The target is a bacterial RelE/ParE family toxin from a type II toxin-antitoxin system. The binder is an antibody Fv, numbered sequentially along each chain.

Target sequence: MNFGVRTTPEADAQVRAIDGWWRQHRTAAPALFFDELEAAFSLISHAPDLGHSYRRSPIAGTRRVLLPRTRYHVYYVPLDGVVVVLAVWYAKRGNGPPLRLL

Starting design: VH: QVQLVQSGAEVKKPGSSVKVSCKASGGSLLFSIVHWVRQAPGQGLEWIGRILVIFDETNYNQKFKGRATITADKSTSTAYMELSSLRSEDTAVYYCARPRYGGKLYFAYWGQGTLVTVSS VL: QIQLTQSPSSLSASVGDRVTITCSASSSVSYIYWYQQKPGKAPKAWIYYTSNLVSGVPSRFSGSGSGTDYTLTISSLQPEDFATYYCQQRRGYLITFGGGTKVEIK

Predicted structure:
Amino acid sequence: MNFGVRTTPEADAQVRAIDGWWRQHRTAAPALFFDELEAAFSLISHAPDLGHSYRRSPIAGTRRVLLPRTRYHVYYVPLDGVVVVLAVWYAKRGNGPPLRLL
Amino acid sequence: QVQLVQSGAEVKKPGSSVKVSCKASGGSLLFSIVHWVRQAPGQGLEWIGRILVIFDETNYNQKFKGRATITADKSTSTAYMELSSLRSEDTAVYYCARPRYGGKLYFAYWGQGTLVTVSS
Amino acid sequence: QIQLTQSPSSLSASVGDRVTITCSASSSVSYIYWYQQKPGKAPKAWIYYTSNLVSGVPSRFSGSGSGTDYTLTISSLQPEDFATYYCQQRRGYLITFGGGTKVEIK
């Protein structure tokens, strides 16, 4: 079963910023981040439970997957046939992404 | 532990409306799904609709389009199902239910049910 | 809209019997879910994705099928298994339940 993948406005803004930076500063492989992101979205669409639980999230059910070469995590929550992407965040950043309950 | 607590039983006249509440405890409703399912006395389960709270997105069984309205109040972690133009065949126990987070999609959590009786 | 037809609508059986319940879809579905319901109580999830037992469900239960035809089987009926069983499908967000099969003690 394929879950629809939807990004929050925050996650979408993060994706655009990271992709822009990557294309500008990694000109030998300018599409690498976006290519890895598309592969991750396909993966979590087909296998939403594959990612590791992220228990520090205030949002119950949050999982994450690692983009293997660019080293970003994709944070998401599978909800009733939709995967909601909450953040895309560099894995080596000191603090985790700003995940908030509203 | 997530618990779904519903409002109490109601007796209604034909042609009126009913609004059943479903309050979630132990979790945020903002990133949750709430489904509504009813069961007439001695009968089977019937899906009414759902709300995906984060996007305020609702979807309905075609049978109930135009009569059912599902809403949520994020500040109180409460979902509502309102059914208008009530008829005697709307007499049923009304349940809220939600899946676990994740990809398994089965309804792991159910409210206790709300009996709505429609009679003259 | 997909319709699910369960058969039989009711059955009487003795403890120890093998019981098979069928669920037929009006068109092909990917998976079937099963729920158990006892009188006066909300349904409980029993089987998901056709054949996977929900945690805590006894191994005497099994599910199988594909396309339009699905079954729930109890290999050796126990006293606590007397209940009504519902199949359920979903296509995207749209959910349909079968009419139920009541399993009664003989």
């Amino acid at each position: 079963m394929n879950f629809g993948v939807r990004t929050t406005p925050e996650a979408d803004a993060q994706v655009r910023a990271i992709d822009g930076w990557w294309r500008q500063h990694r000109t030998a492989a300018p599409a690498l981040f976006f290519d890895e992101l598309e592969a991750a979205f396909s993966l979590i669409s087909h296998a939403p439970d594959l990612g590791h639980s992220y228990r520090r999230s205030p949002i119950a059910g949050t999982r994450r997957v690692l983009l293997p070469r660019t080293r970003y995590h994709v944070y998401y929550v599978p909800l009733d046939g939709v995967v909601v992407v909450l953040a895309v965040w560099y894995a080596k950043r000191g603090n985790g992404p700003p995940l908030r309950l509203l | 532990q997530v618990q779904l607590v519903q409002s109490g039983a109601e007796v209604k006249k034909p042609g009126s409306s009913v609004k059943v509440s479903c309050k979630a405890s132990g979790g945020s409703l903002l990133f949750s799904i709430v489904h509504w399912v009813r069961q007439a006395p001695g009968q089977g389960l019937e899906w009414i609709g759902r709300i995906l709270v984060i996007f305020d997105e609702t979807n309905y069984n075609q049978k109930f389009k135009g009569r059912a309205t599902i809403t949520a109040d994020k500040s109180t972690s409460t979902a509502y199902m309102e059914l208008s133009s009530l008829r005697s065949e709307d007499t049923a126990v009304y349940y809220c239910a939600r899946p676990r987070y994740g990809g398994k999609l089965y309804f792991a959590y159910w409210g206790q049910g709300t009996l709505v009786t429609v009679s003259s | 809209q997909i319709q699910l037809t369960q058969s039989p609508s009711s059955l009487s059986a003795s403890v120890g019997d093998r019981v098979t319940i069928t669920c037929s879809a009006s068109s092909s579905v990917s998976y079937i879910y099963w729920y158990q319901q006892k009188p006066g109580k909300a349904p409980k999830a029993w089987i998901y994705y056709t054949s996977n037992l929900v945690s805590g469900v006894p191994s005497r239960f099994s599910g199988s099928g594909s396309g339009t035809d699905y079954t729930l089987t109890i290999s050796s009926l126990q006293p606590e298994d007397f209940a009504t069983y519902y199949c359920q499908q979903r296509r995207g967000y749209l959910i349909t339940f079968g009419g139920g099969t009541k399993v009664e003690i003989k």

The site combines strand residues, including R6, V77, P78, V82, V84 and L86, with loops carrying F3, D49, I59, A60, L79 and D80. All structures here are computer models, and all binding effects are predicted from them rather than measured.

## Variant 1

Heavy-chain I33V shortens a side chain resting against target L79 and D80. Computed binding goes up, making this the running best. Valine keeps both contacts and heavy-chain L52 gains target V82, perhaps because the smaller residue lets its neighbors settle closer.

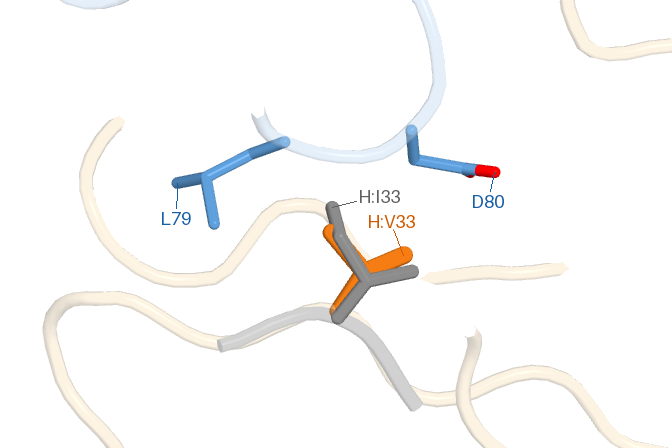
Heavy-chain I33V beside target L79 and D80, with the old side chain gray, the new one orange and target residues blue. In every panel, a dashed line is a polar contact in that particular model; the description keeps to bonds found in a majority of the models.

## Variant 2

Heavy-chain F55W/Y101L/G102Y and light-chain Y31W replace residues touching, respectively, target R6 and V84, the patch around A60 and L79, the P78 backbone, and M1. The calculation strongly disfavors them. No reliable bound structure emerges, so contacts cannot explain the loss.

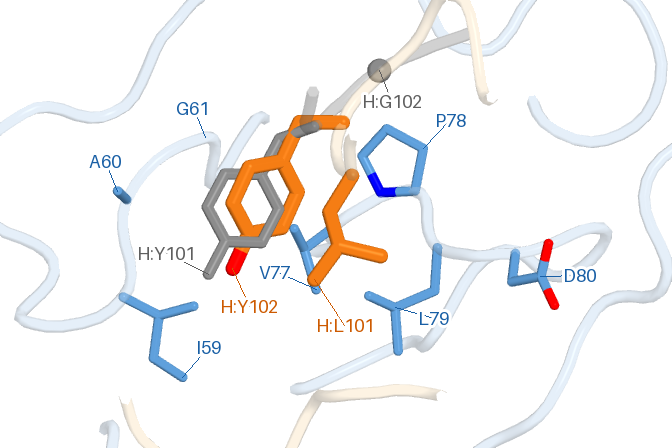
Heavy-chain Y101L/G102Y near target A60, P78 and L79.

## Variant 3

Heavy-chain Y101R removes a ring lying against target A60, G61, V77 and L79. Computed binding is essentially unchanged, and tyrosine stays. Arginine keeps L79 and hydrogen-bonds to the A60 backbone, which may offset the lost packing.

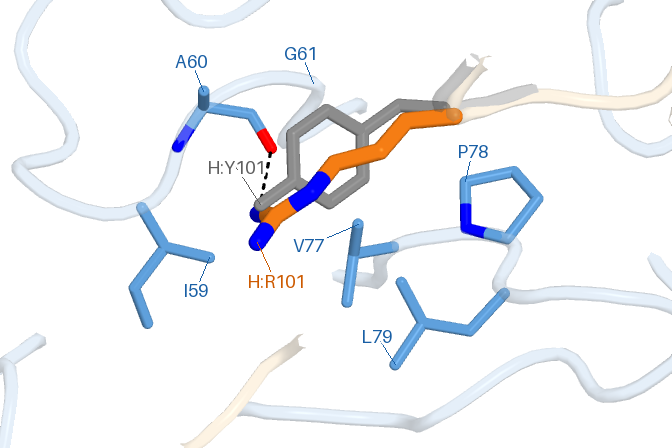
Heavy-chain Y101R near target A60, V77 and L79.

## Variant 4

In heavy-chain L52I/P99A/Y101R/G103S, the old leucine touches target L79 and V82, the proline D80, and the tyrosine the A60 patch, while the glycine backbone bonds to D49. The variant is predicted to bind better and becomes the running best.

Serine keeps that backbone bond, adds a side-chain hydrogen bond to D49 and touches target F3. Arginine again bonds to A60, while heavy-chain R50 loses its salt bridge to D80. The added hydroxyl plausibly helps, but its effect is not isolated.

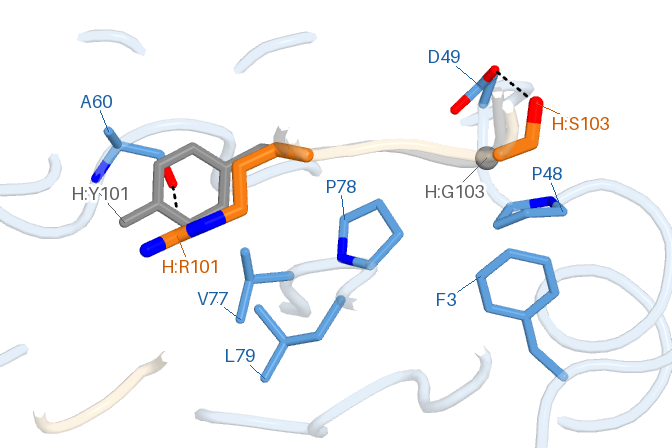
Heavy-chain Y101R/G103S with target F3, D49, A60 and L79.

## Variant 5

Heavy-chain S28L/F31Y/H35K/S103M alters contacts with target L101, the hydrophobic patch of I59, V84 and L86, and the hydrogen-bond partners D80 and D49. Computed binding goes down sharply. Lysine forms a salt bridge with D80, but methionine makes neither of serine's bonds to D49, one possible cost among several.

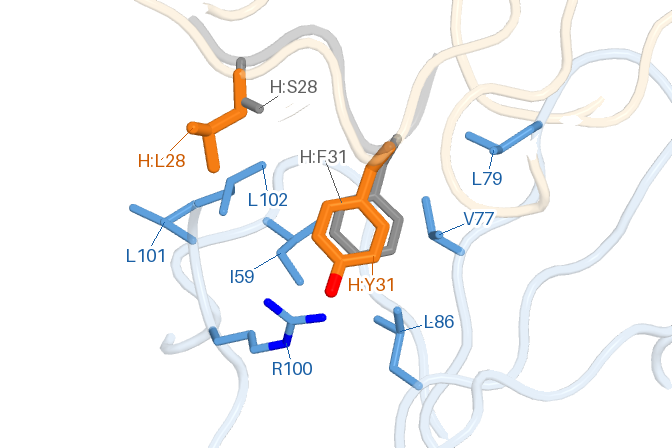
Heavy-chain S28L/F31Y near target I59, L86, L101 and L102.

## Variant 6

Heavy-chain V33A/R50K/R101G/L105E changes residues gathered around target L79 and D80, the last two also reaching A60 and F3, respectively. The variant is predicted to bind worse. Lysine pairs with D80, but alanine loses L79 and glycine makes no lasting contact. Glutamate beside D80 probably adds charge repulsion.

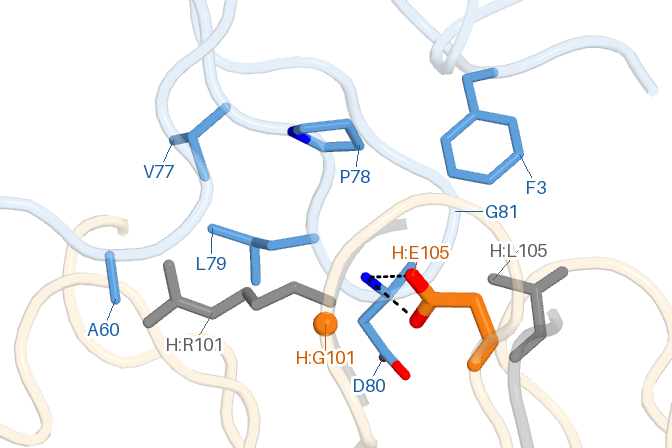
Heavy-chain R101G/L105E with target F3, A60, L79 and D80.

## Variant 7

Heavy-chain H35Y/F55E/S103I replaces the residues hydrogen-bonded to target D80 and D49 and a ring against R6, T7 and V84; light-chain Y49V alters a contact with target M1. This combination is heavily disfavored by the calculation. The model cannot place the antibody reliably, leaving the cause open.

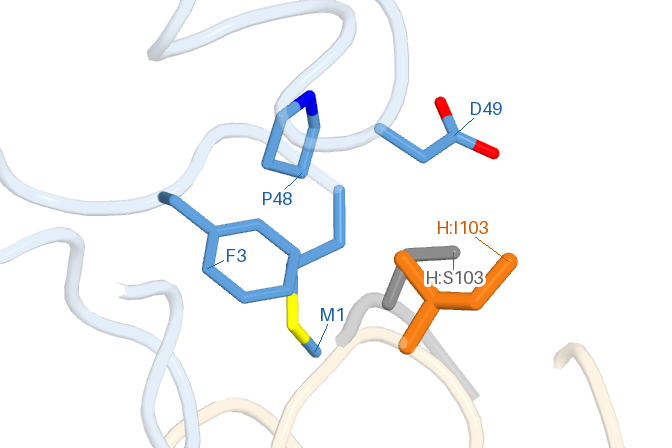
Heavy-chain S103I near target F3, P48 and D49.

## Variant 8

Heavy-chain L30H/I54L/S103T changes residues that touch target L102, graze T8 and bond to D49, while light-chain R90Y replaces the salt-bridge partner of target D80. Computed binding falls steeply. Tyrosine offers D80 hydrogen bonds but no charge, and threonine keeps only the side-chain bond to D49. Either loss could outweigh threonine's broader packing.

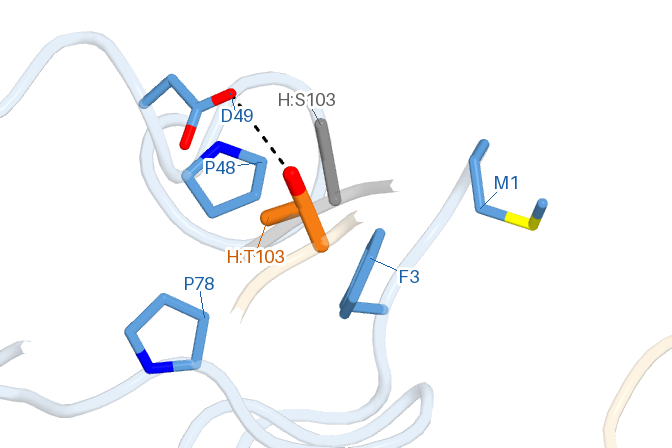
Heavy-chain S103T with target F3, P48, D49 and P78.

## Variant 9

Heavy-chain S103Y alone replaces the serine that touches target F3 and bonds to D49. It is predicted to bind worse. Tyrosine lies against D49 without either hydrogen bond, and heavy-chain V33 and R101 also lose contacts, suggesting that the ring displaces the loop.

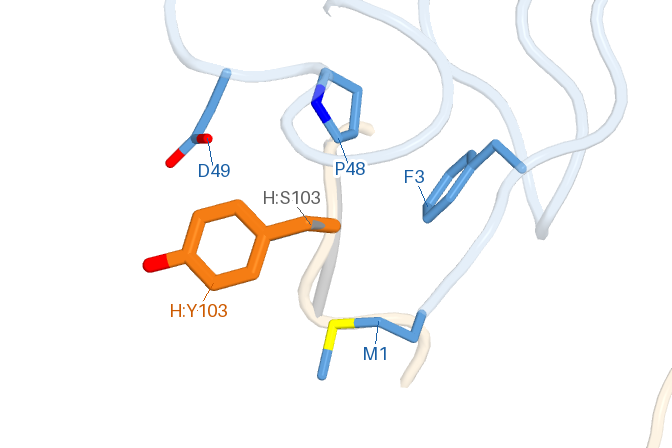
Heavy-chain S103Y beside target F3 and D49.

## Variant 10

Heavy-chain S103P puts proline at the same contact with target F3 and D49. The calculation disfavors it. Proline touches D49 but has neither a backbone NH nor a hydroxyl to donate. Together, the two single mutations suggest that hydrogen bonding matters here.

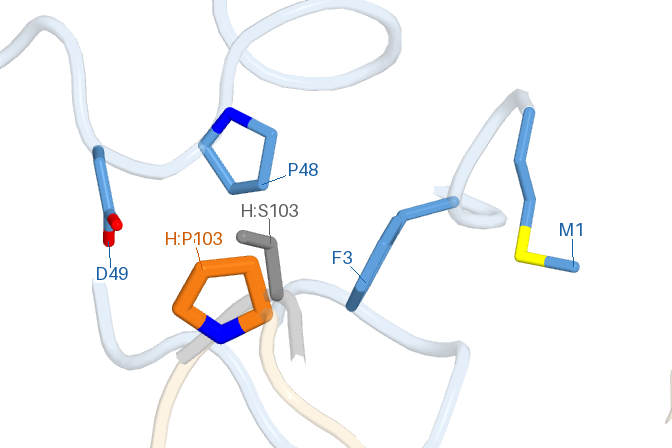
Heavy-chain S103P beside target F3 and D49.

## Variant 11

Heavy-chain V53I enlarges a residue with no lasting target contact. Computed binding holds level, and valine stays. Isoleucine does not engage the target either, which likely explains the indifference.

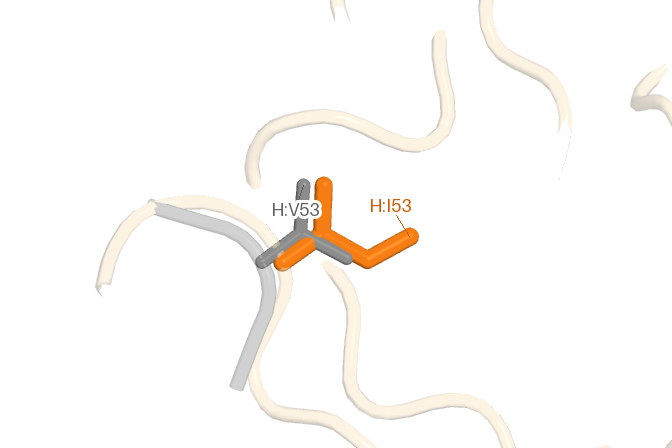
Heavy-chain V53I, with no target residue close enough to draw.

## Variant 12

Heavy-chain F31I/R101F/G102Y/L105N changes the partners of the target's I59 patch, A60 backbone, P78 backbone, and F3 and D80. The variant is predicted to bind much worse. Both backbone bonds disappear, and asparagine only brushes D80. Heavy-chain H35 and A99 also lose packing there, so the interface seems to loosen despite a new bond from heavy-chain R50.

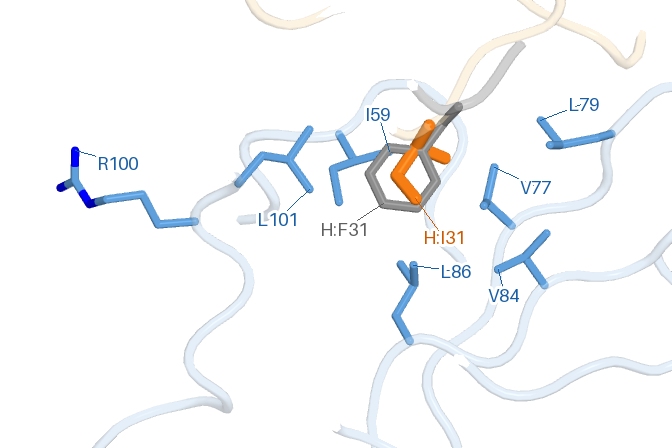
Heavy-chain F31I near target I59, V84 and L86.

## Variant 13

Heavy-chain V34I/E57D/R100P comes with light-chain R91E. Of the old residues, only E57 steadily contacts the target, through a salt bridge with R6. The calculation favors the set, which becomes the running best.

Aspartate preserves the bridge, and the other three still make no lasting contact. The contacts do not explain the gain; altered loop shape or overall charge might.

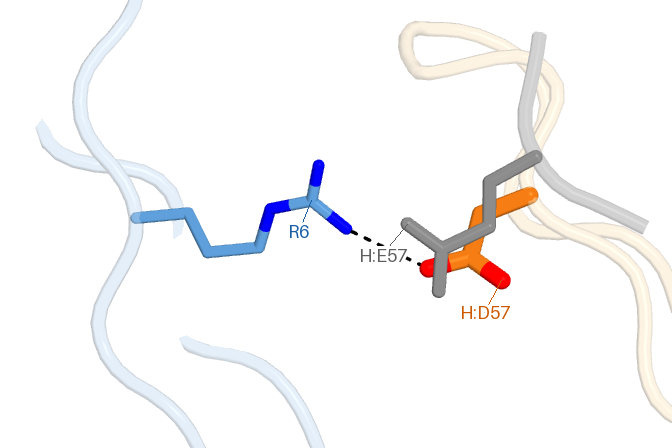
Heavy-chain E57D beside target R6.

## Variant 14

Heavy-chain I52V/F55R/L105V alters contacts with target V82, with R6 and V84, and with M1, F3 and D80; light-chain R90G removes the side chain paired with D80. Computed binding drops a long way. No dependable complex is modeled, though losing the salt bridge and placing arginine near target R6 are plausible liabilities.

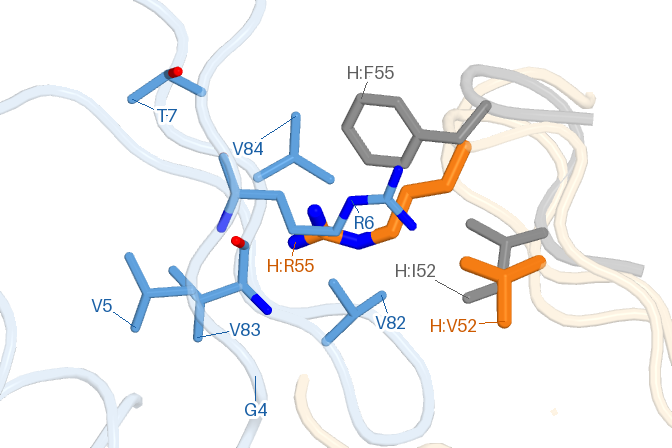
Heavy-chain I52V/F55R, laid onto the earlier design's pose, near target R6, V82 and V84.

## Variant 15

Heavy-chain I52V/A99K/G102I/L105Y replaces residues touching target V82, D80, the P78 backbone, and the M1, F3 and D80 surface. The calculation strongly disfavors the variant. Lysine gains a salt bridge to D80, but the backbone-mediated bonds with A60, P78 and D49 all vanish. Three larger side chains probably distort the third heavy-chain binding loop, CDR-H3.

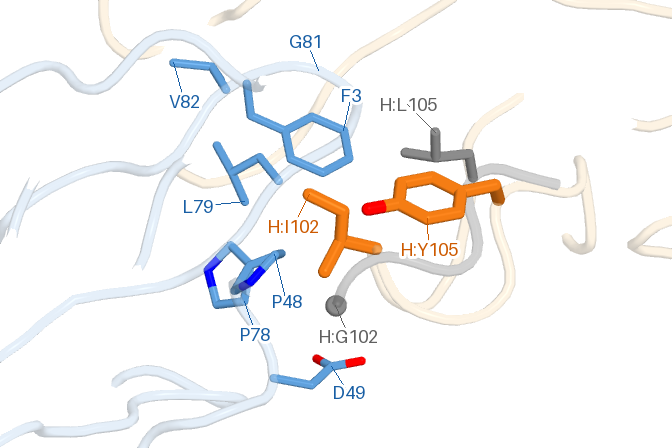
Heavy-chain G102I/L105Y with target F3, P48, P78 and L79.

## Variant 16

Heavy-chain F31M/R101F/G102N/L105V changes residues that touch target I59, V77 and L86, bond to A60 and P78, and cover M1, F3 and D80. Predicted binding is about the same, so the running best stands.

Both bonds are lost, but methionine additionally reaches target L79 and V84, valine keeps leucine's contacts, and light-chain Y31 bonds to the M1 backbone. These may compensate. Variant 12 changes the same positions, so the choice of replacement evidently matters.

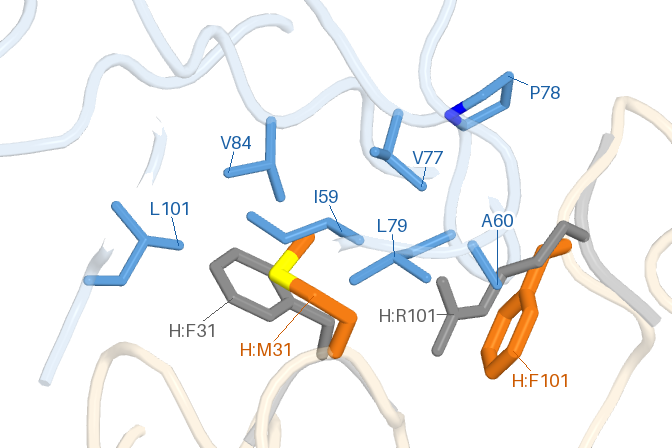
Heavy-chain F31M/R101F near target I59, A60, L79 and V84.

## Variant 17

Heavy-chain V53I/D57E/A99V accompanies light-chain L94D. The old aspartate pairs with target R6 and the alanine touches D80; the others lack steady contacts. The calculation shows no clear preference, and nothing is carried forward. Both interactions survive, and a new bond from light-chain R90 to the D80 backbone may balance lost packing on target F3, V82 and V84.

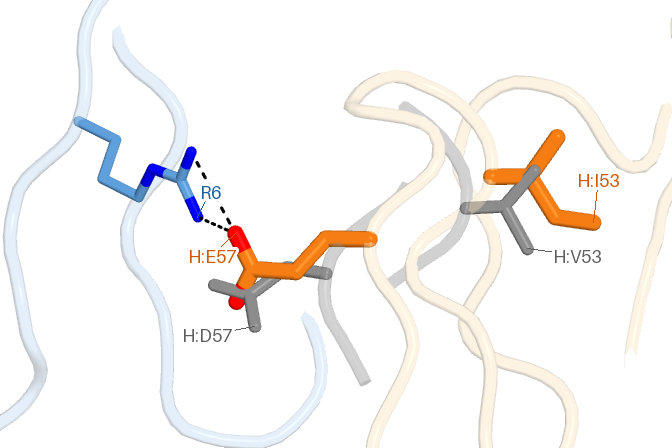
Heavy-chain V53I/D57E with target R6.

## Variant 18

Heavy-chain L30Y/G102F/S103K/L105H replaces residues that touch target L102, bond to P78 and D49, and cover M1, F3 and D80. The variant is predicted to bind far worse. Lysine forms a salt bridge with D49, but the hydrogen bonds to P78 and D49 go, and histidine retains only F3. Crowding in CDR-H3 is again a reasonable explanation.

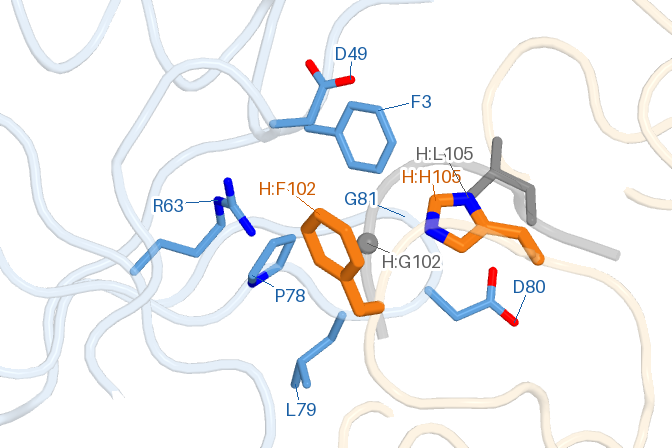
Heavy-chain G102F/L105H near target F3, D49, R63 and P78.

## What the target wants

The best design is variant 13, which is predicted to bind far better than the start. It carries heavy-chain I33V/V34I/L52I/E57D/P99A/R100P/Y101R/G103S and light-chain R91E.

Final design: VH: QVQLVQSGAEVKKPGSSVKVSCKASGGSLLFSVIHWVRQAPGQGLEWIGRIIVIFDDTNYNQKFKGRATITADKSTSTAYMELSSLRSEDTAVYYCARAPRGSKLYFAYWGQGTLVTVSS VL: QIQLTQSPSSLSASVGDRVTITCSASSSVSYIYWYQQKPGKAPKAWIYYTSNLVSGVPSRFSGSGSGTDYTLTISSLQPEDFATYYCQQREGYLITFGGGTKVEIK

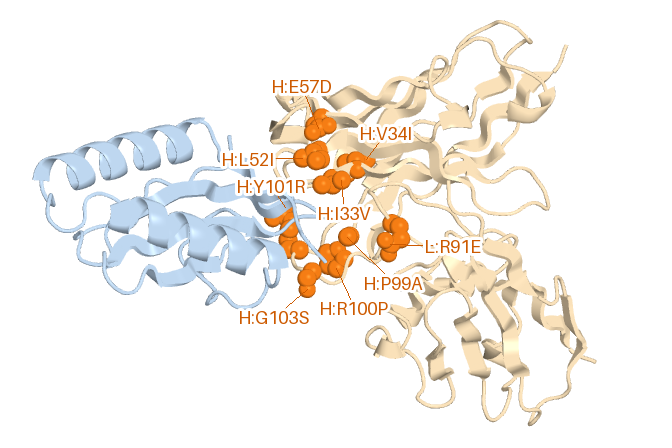
The final complex, with the target pale blue, the binder pale orange and side chains that differ from the start as orange spheres.

The predictions favor a small hydrogen-bond donor, serine, at heavy-chain 103 against target D49, and valine over isoleucine at heavy-chain 33 against target L79 and D80. Single mutations support both preferences, and show that arginine and tyrosine serve about equally at heavy-chain 101.

The remaining lessons come from combined mutations and are less certain. Favored designs meet target D80 with heavy-chain H35 and positively charged light-chain R90, and target R6 with either acidic residue at heavy-chain 57. They keep hydrophobic side chains at heavy-chain 31, 55 and 105, covering the target around I59, V84 and F3. Glycine at heavy-chain 102 bonds to the target's P78 backbone, although asparagine is tolerated in one combination.

The predictions argue against bulky residues at heavy-chain 102 or 103, proline at 103, and charges at heavy-chain 55 or 105. They favor preserving the existing hydrogen bonds and nonpolar contacts over trading them for a new salt bridge.